Researcher: The binder covers an exposed strand edge, the adjoining sheet face and part of a helix on an alanyl-tRNA synthetase domain protein from Anaplasma phagocytophilum.

The target sequence is MIFCNFCNDSELVKSKEVAISTTDGKRTTFIVGVGESAIKRIKATDIVKALQQIQGKGGGNASIARASLPSEYSAKAAEIIRQTVIDAIQNSGA

The starting minibinder is MSEEEYRFILYEAIEMFGKEILSQLKKHKTLDVMVFLETKDDRLIHLQFEVRLKGDKIKIRVFDDKGNRLSSFEFSDEEIELFKKLAQQ

In silico complex, binder last:
Amino acid sequence: MIFCNFCNDSELVKSKEVAISTTDGKRTTFIVGVGESAIKRIKATDIVKALQQIQGKGGGNASIARASLPSEYSAKAAEIIRQTVIDAIQNSGA
Amino acid sequence: MSEEEYRFILYEAIEMFGKEILSQLKKHKTLDVMVFLETKDDRLIHLQFEVRLKGDKIKIRVFDDKGNRLSSFEFSDEEIELFKKLAQQ
């Protein structure tokens, strides 16, 4: 199978940010990755650091970071991640 | 966006994590994957993927940021092998 009719068309995507989550019922772990072209605007550690306000614990580097938090906060964590990404894109502007 | 485009987006998203993503999927059977794509015309595309391991199959559901289902599909055997190779990086 060849990857996609959408193709690696350079006109469509310039950067990506990804968060993966899993849960054991008590704690949810987020693993955050930031693509190479996005690192100059946002680092994975910045996203994980934003989760500290809801008991996020963890760390990493600019490309990949993880945080663990109580599962009751999983929805709020997803919202914080989304807003952190949006804010970084808007602040880097143009 | 087509099913083929969703497959490609998910594939690129999981390659960022190497072997960690396969380990998590095997352990928990389900991953939630949140993907943000910044387009060259300055749009932000936000997708949610539910990745489920059921037996030997990997099943995918795709949602928008409001929870509406956009697509669902399964990885083929060929795609599973590609996923395993990427997860080892």
């Amino acid at each position: 199978m060849i990857f996609c009719n959408f193709c690696n068309d350079s006109e469509l995507v310039k950067s990506k940010e990804v968060a993966i989550s899993t849960t054991d019922g008590k704690r949810t772990t987020f693993i955050v990755g930031v693509g190479e072209s996005a690192i100059k605007r946002i680092k994975a550690t910045d996203i994980v650091k934003a989760l500290q306000q809801i008991q996020g614990k963890g760390g990493g580097n600019a490309s990949i970071a993880r945080a663990s938090l109580p599962s009751e906060y999983s929805a709020k964590a997803a919202e914080i991640i989304r807003q952190t990404v949006i804010d970084a894109i808007q602040n880097s502007g143009a | 966006m087509s099913e083929e485009e969703y497959r490609f987006i998910l594939y690129e998203a999981i390659e960022m994590f190497g072997k960690e993503i396969l380990s998590q999927l095997k352990k928990h059977k389900t991953l939630d994957v949140m993907v943000f794509l910044e387009t060259k015309d300055d749009r932000l595309i936000h997708l949610q993927f539910e990745v489920r391991l059921k037996g030997d199959k990997i099943k995918i559901r795709v949602f928008d940021d409001k929870g509406n289902r956009l697509s669902s599909f399964e990885f083929s055997d060929e795609e599973i092998e590609l996923f395993k190779k990427l997860a080892q990086q």

Modeller: Its first strand pairs with that edge, and two helices lie across the sheet. All structures and effects on binding here are computed, so they are plausible guesses rather than measurements.

Researcher: In the binder's second strand, H46 rests against target R82. What does H46→E do?

Modeller: Predicted binding is improved. Glutamate keeps the contact and adds a salt bridge to the positively charged arginine, which probably explains the gain. This variant becomes the best design so far, the basis for further mutation and comparison.

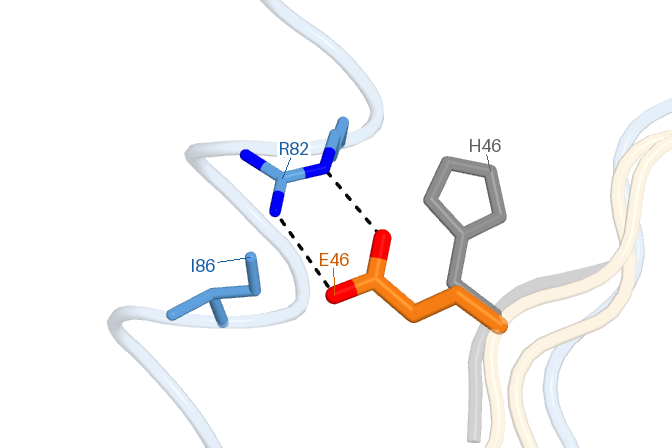
H46→E near target R82 and I86, with the old side chain gray, the new one orange and target residues blue. The close-ups each come from a single predicted structure, whose polar contacts are dashed; some don't hold up in repeat predictions, and the text doesn't count them.

Researcher: Binder V35, in the first strand, touches target V18. What about V35→R?

Modeller: Predicted affinity decreases sharply. Arginine still touches V18 and hydrogen-bonds to the backbone of target S15 and E17, but binder E38 loses its salt bridge to target K14. A long, charged side chain seems to disturb this hydrophobic spot and its neighbours.

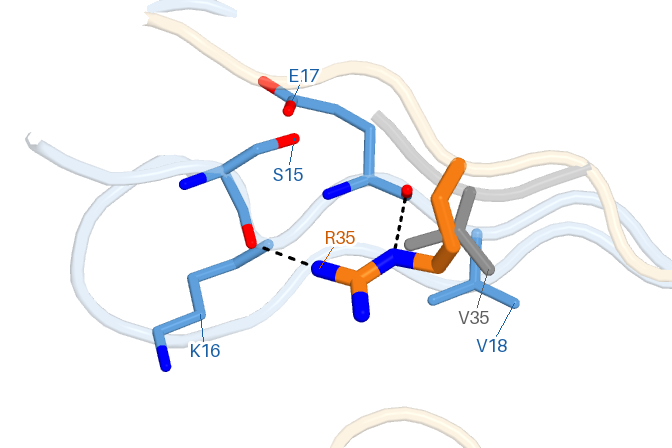
V35→R beside target S15, K16, E17 and V18.

Researcher: On the same strand, L31 meets target I20. How does L31→A fare?

Modeller: Predicted binding is greatly reduced. Alanine makes no lasting contact, and binder Q24 loses its hydrogen bond to target T22. A methyl group is probably too short to cover I20.

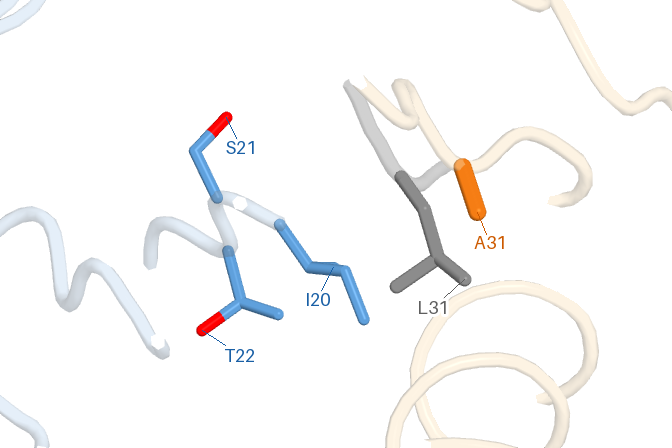
L31→A with target I20, S21 and T22.

Researcher: M16, in the binder's first helix, lies against target K16, V18, G33 and V34. And M16→W?

Modeller: It is predicted to impair binding. Tryptophan retains those partners and also reaches target G35, so the contacts don't explain the loss. Perhaps flexible methionine fits better than a rigid ring.

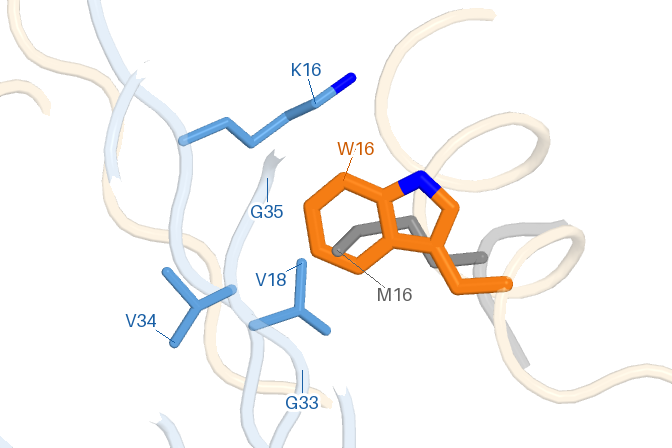
M16→W with target K16, V18, G33, V34 and G35.

Researcher: E78, in the binder's third helix, only grazes target M1. What follows from E78→K?

Modeller: Predicted binding is essentially unchanged. Lysine finds no steady partner, suggesting that charge matters little here. The glutamate stays.

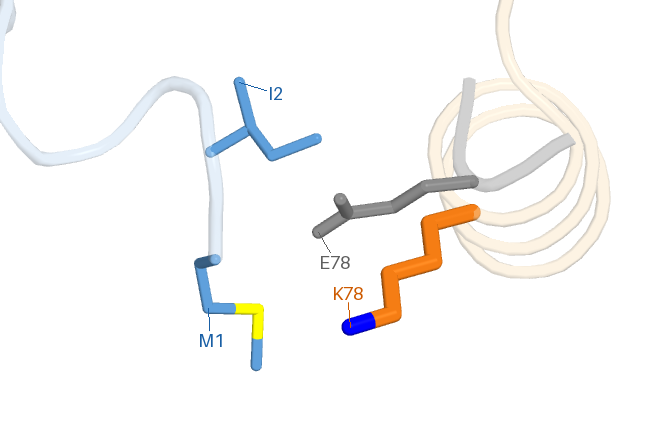
E78→K near target M1 and I2.

Researcher: E38, in the binder's first strand, pairs its backbone with target K14 and S15. Its side chain forms salt bridges with target K14 and R41 and a hydrogen bond to S15. What does E38→V do?

Modeller: Predicted binding is reduced. Valine keeps the backbone pairing and rests against target K14 and I89, but both salt bridges and the side-chain hydrogen bond are gone. Nonpolar contact apparently cannot replace an acid at this positively charged spot.

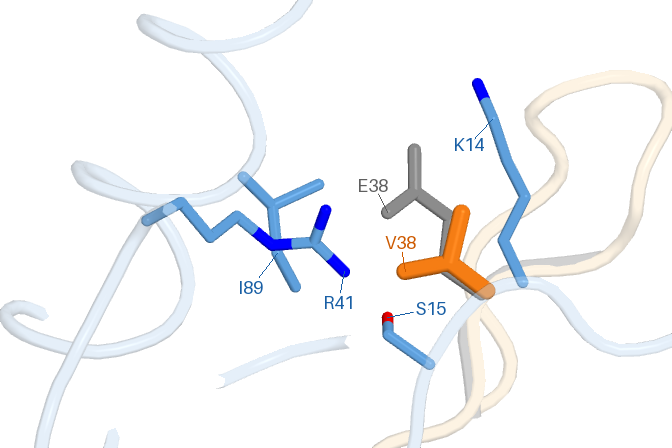
E38→V with target K14, S15, R41 and I89.

Researcher: Q24, in the binder's second helix, hydrogen-bonds to target T22. What happens with Q24→W?

Modeller: Predicted affinity increases. The hydrogen bond goes, but tryptophan spreads over target I20, S21, T22, T29 and I31, and binder T30 gains a backbone hydrogen bond to T22. The broad ring likely buries a largely nonpolar patch. W24 joins E46 in the best design so far.

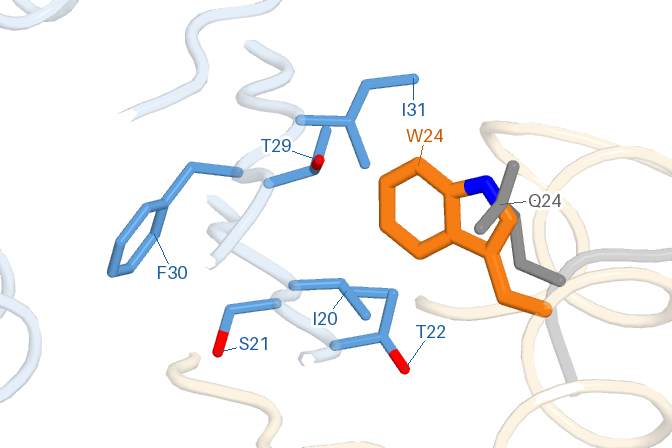
Q24→W with target I20, S21, T22, T29, F30 and I31.

Researcher: Back in the binder's first strand, L37 contacts target V13 and K16. What about L37→M?

Modeller: Predicted affinity stays about level. Methionine touches the same residues, apparently an equivalent hydrophobic filler, and leucine is retained.

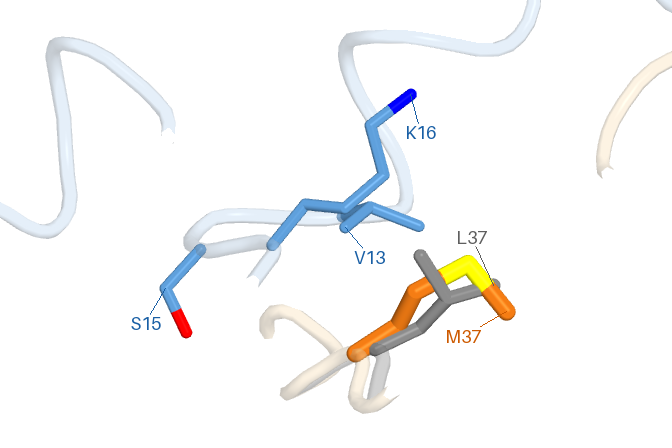
L37→M beside target V13, S15 and K16.

Researcher: E4, early in the binder's first helix, has no regular target partner. What does E4→N do?

Modeller: It leaves predicted binding much the same. Asparagine merely brushes target F3, probably too lightly to matter.

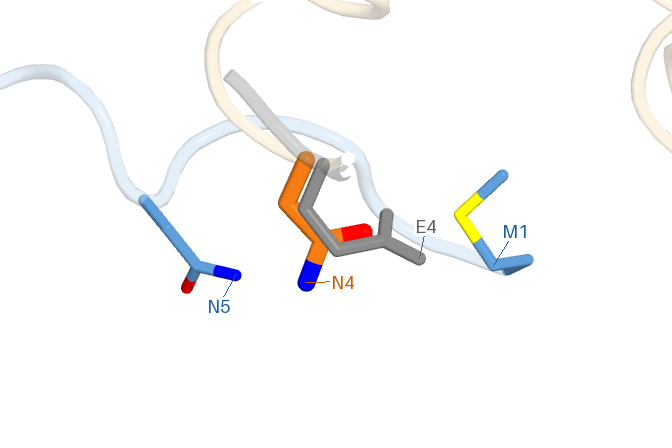
E4→N near target M1 and N5.

Researcher: And E4→R, at that same position?

Modeller: Again, predicted binding is about unchanged. Arginine skims target F3, which binder F8 now also contacts. Negative, neutral and positive residues fare alike, so the position seems peripheral, and E4 remains.

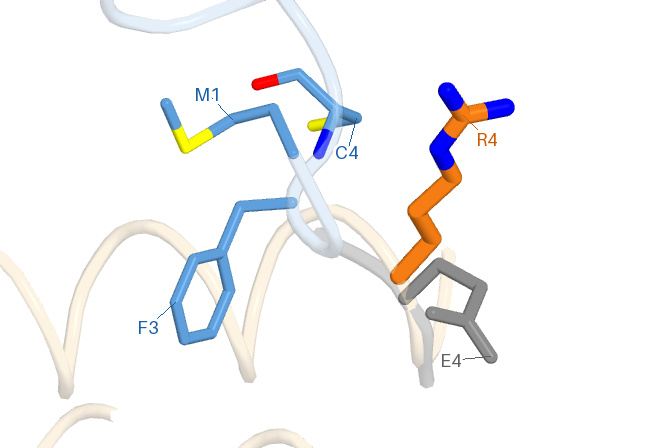
E4→R near target M1, F3 and C4.

Researcher: T39 ends the binder's first strand, only just reaching target L12, V13 and K14. How does T39→M fare?

Modeller: It is predicted to improve binding. Methionine settles against L12 and V13, its longer, nonpolar side chain presumably spanning a gap that threonine leaves. M39 is carried forward with W24 and E46.

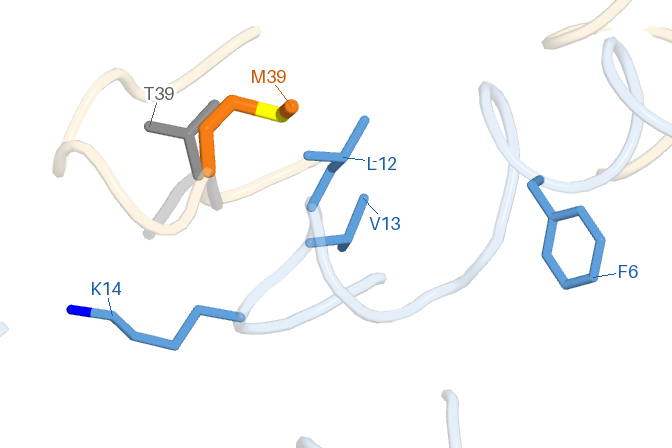
T39→M with target F6, L12, V13 and K14.

Researcher: K29, in a binder loop, makes no lasting target contact. What about K29→R?

Modeller: Predicted affinity hardly moves. Arginine keeps the charge and likewise finds no partner, so the interface is probably unaffected. The mutation is not kept.

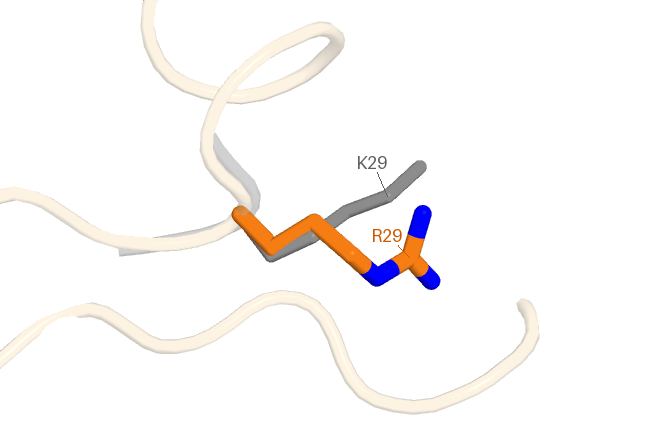
K29→R, with no target residue close enough to draw.

Researcher: E81, in the binder's third helix, also lacks a steady partner. And E81→K?

Modeller: Predicted binding is effectively unchanged. Lysine stays clear of the target, likely too distant for the charge reversal to count. E81 stays.

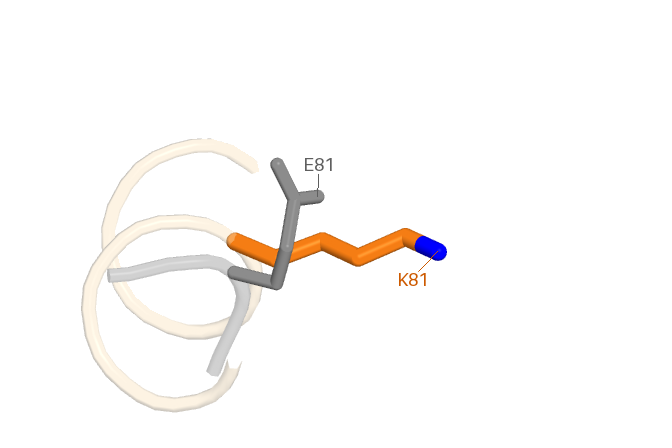
E81→K, with no target residue within drawing range.

Researcher: D65, in a binder loop, forms a salt bridge with target R82. What does D65→N do?

Modeller: Predicted affinity is about the same, although asparagine only grazes R82. The bridge may be dispensable because binder E46 also pairs with that arginine. Aspartate is retained.

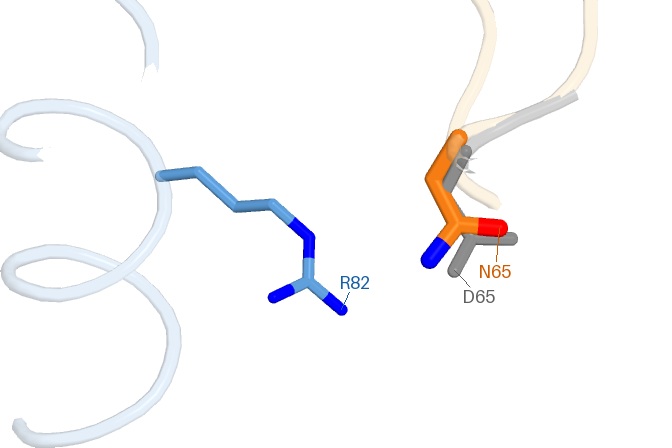
D65→N beside target R82.

Researcher: In the best design so far, F8 of the first helix has no consistent target contact. What about F8→M?

Modeller: Predicted binding is roughly unchanged. Methionine meets target C4 and C7, and binder E4 and E5 gain contacts nearby, while binder V35 loses touch with target V18. These changes may cancel, or the target's N-terminal stretch may offer little. F8 remains.

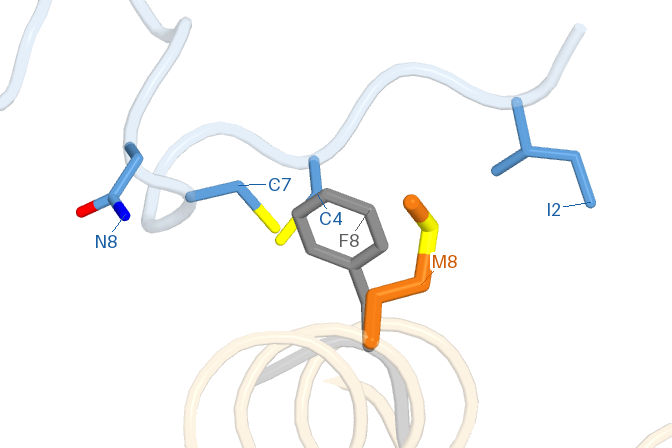
F8→M with target I2, C4, C7 and N8.

Researcher: A13, in that same helix, sits against target V18. How does A13→H fare?

Modeller: It is predicted to impair binding severely. Histidine touches target K16 and V18, but binder M16 and V35 both lose V18, and binder M34 loses its packing against target A19. The ring probably wedges apart a closely fitted region.

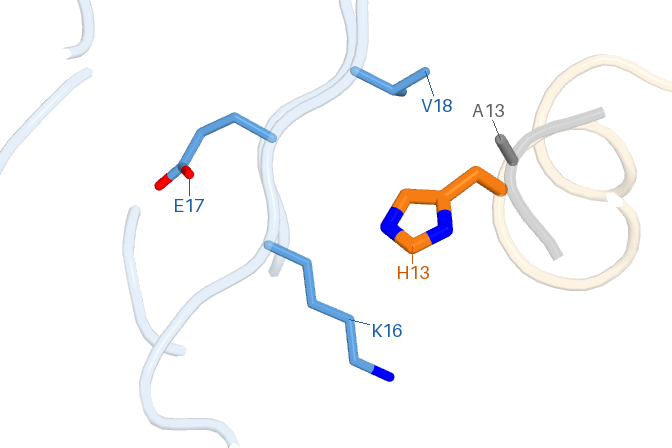
A13→H beside target K16, E17 and V18.

Researcher: H28, in the binder's second helix, leans on target T22 and D24. What happens with H28→L?

Modeller: Predicted affinity shows no real change. Leucine keeps both partners, suggesting that histidine's polar ring is not essential. The mutation is not adopted.

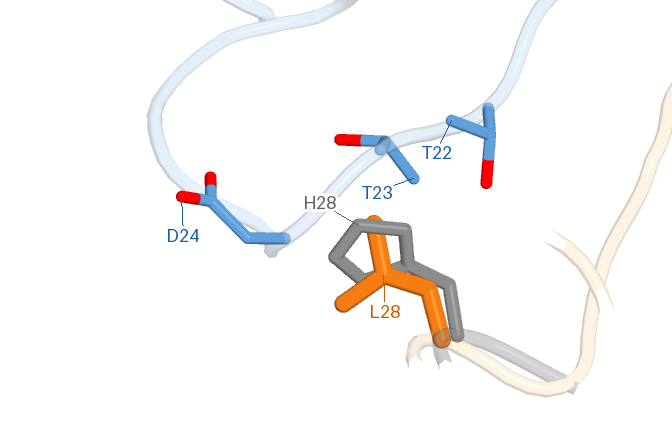
H28→L with target T22, T23 and D24.

Researcher: Which design is best overall?

Modeller: The one combining H46→E, Q24→W and T39→M, whose predicted binding is greatly improved over the start, with a confidently modelled interface.

Its sequence is MSEEEYRFILYEAIEMFGKEILSWLKKHKTLDVMVFLEMKDDRLIELQFEVRLKGDKIKIRVFDDKGNRLSSFEFSDEEIELFKKLAQQ

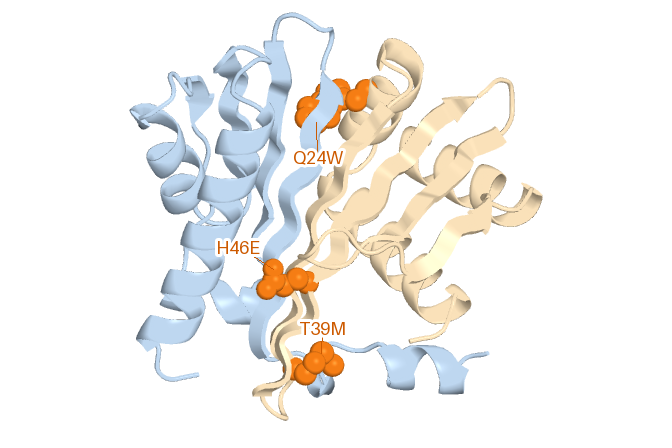
The final complex, with the target pale blue, the binder pale orange and binder W24, M39 and E46 as orange spheres.

Researcher: What does this target want from a binder?

Modeller: The predictions favor a strand that pairs with the target's edge through the backbones of binder D32, M34, F36 and E38, with hydrophobic cover over target V18 and I20. Size matters there: they favor a small residue at binder position 13, flexible methionine at 16, leucine's reach at 31 and a compact nonpolar residue at 35.

At either end, they favor larger hydrophobic side chains: binder W24 over target I20, T29 and I31, and binder M39 against target L12 and V13. They also favor acids facing the target's positive charges, with binder E38 meeting K14 and R41, and binder E46 meeting R82.

In the binder, the predictions argue against adding bulk at 13 or 16, shortening 31, putting a long charged residue at 35 or removing the acid at 38.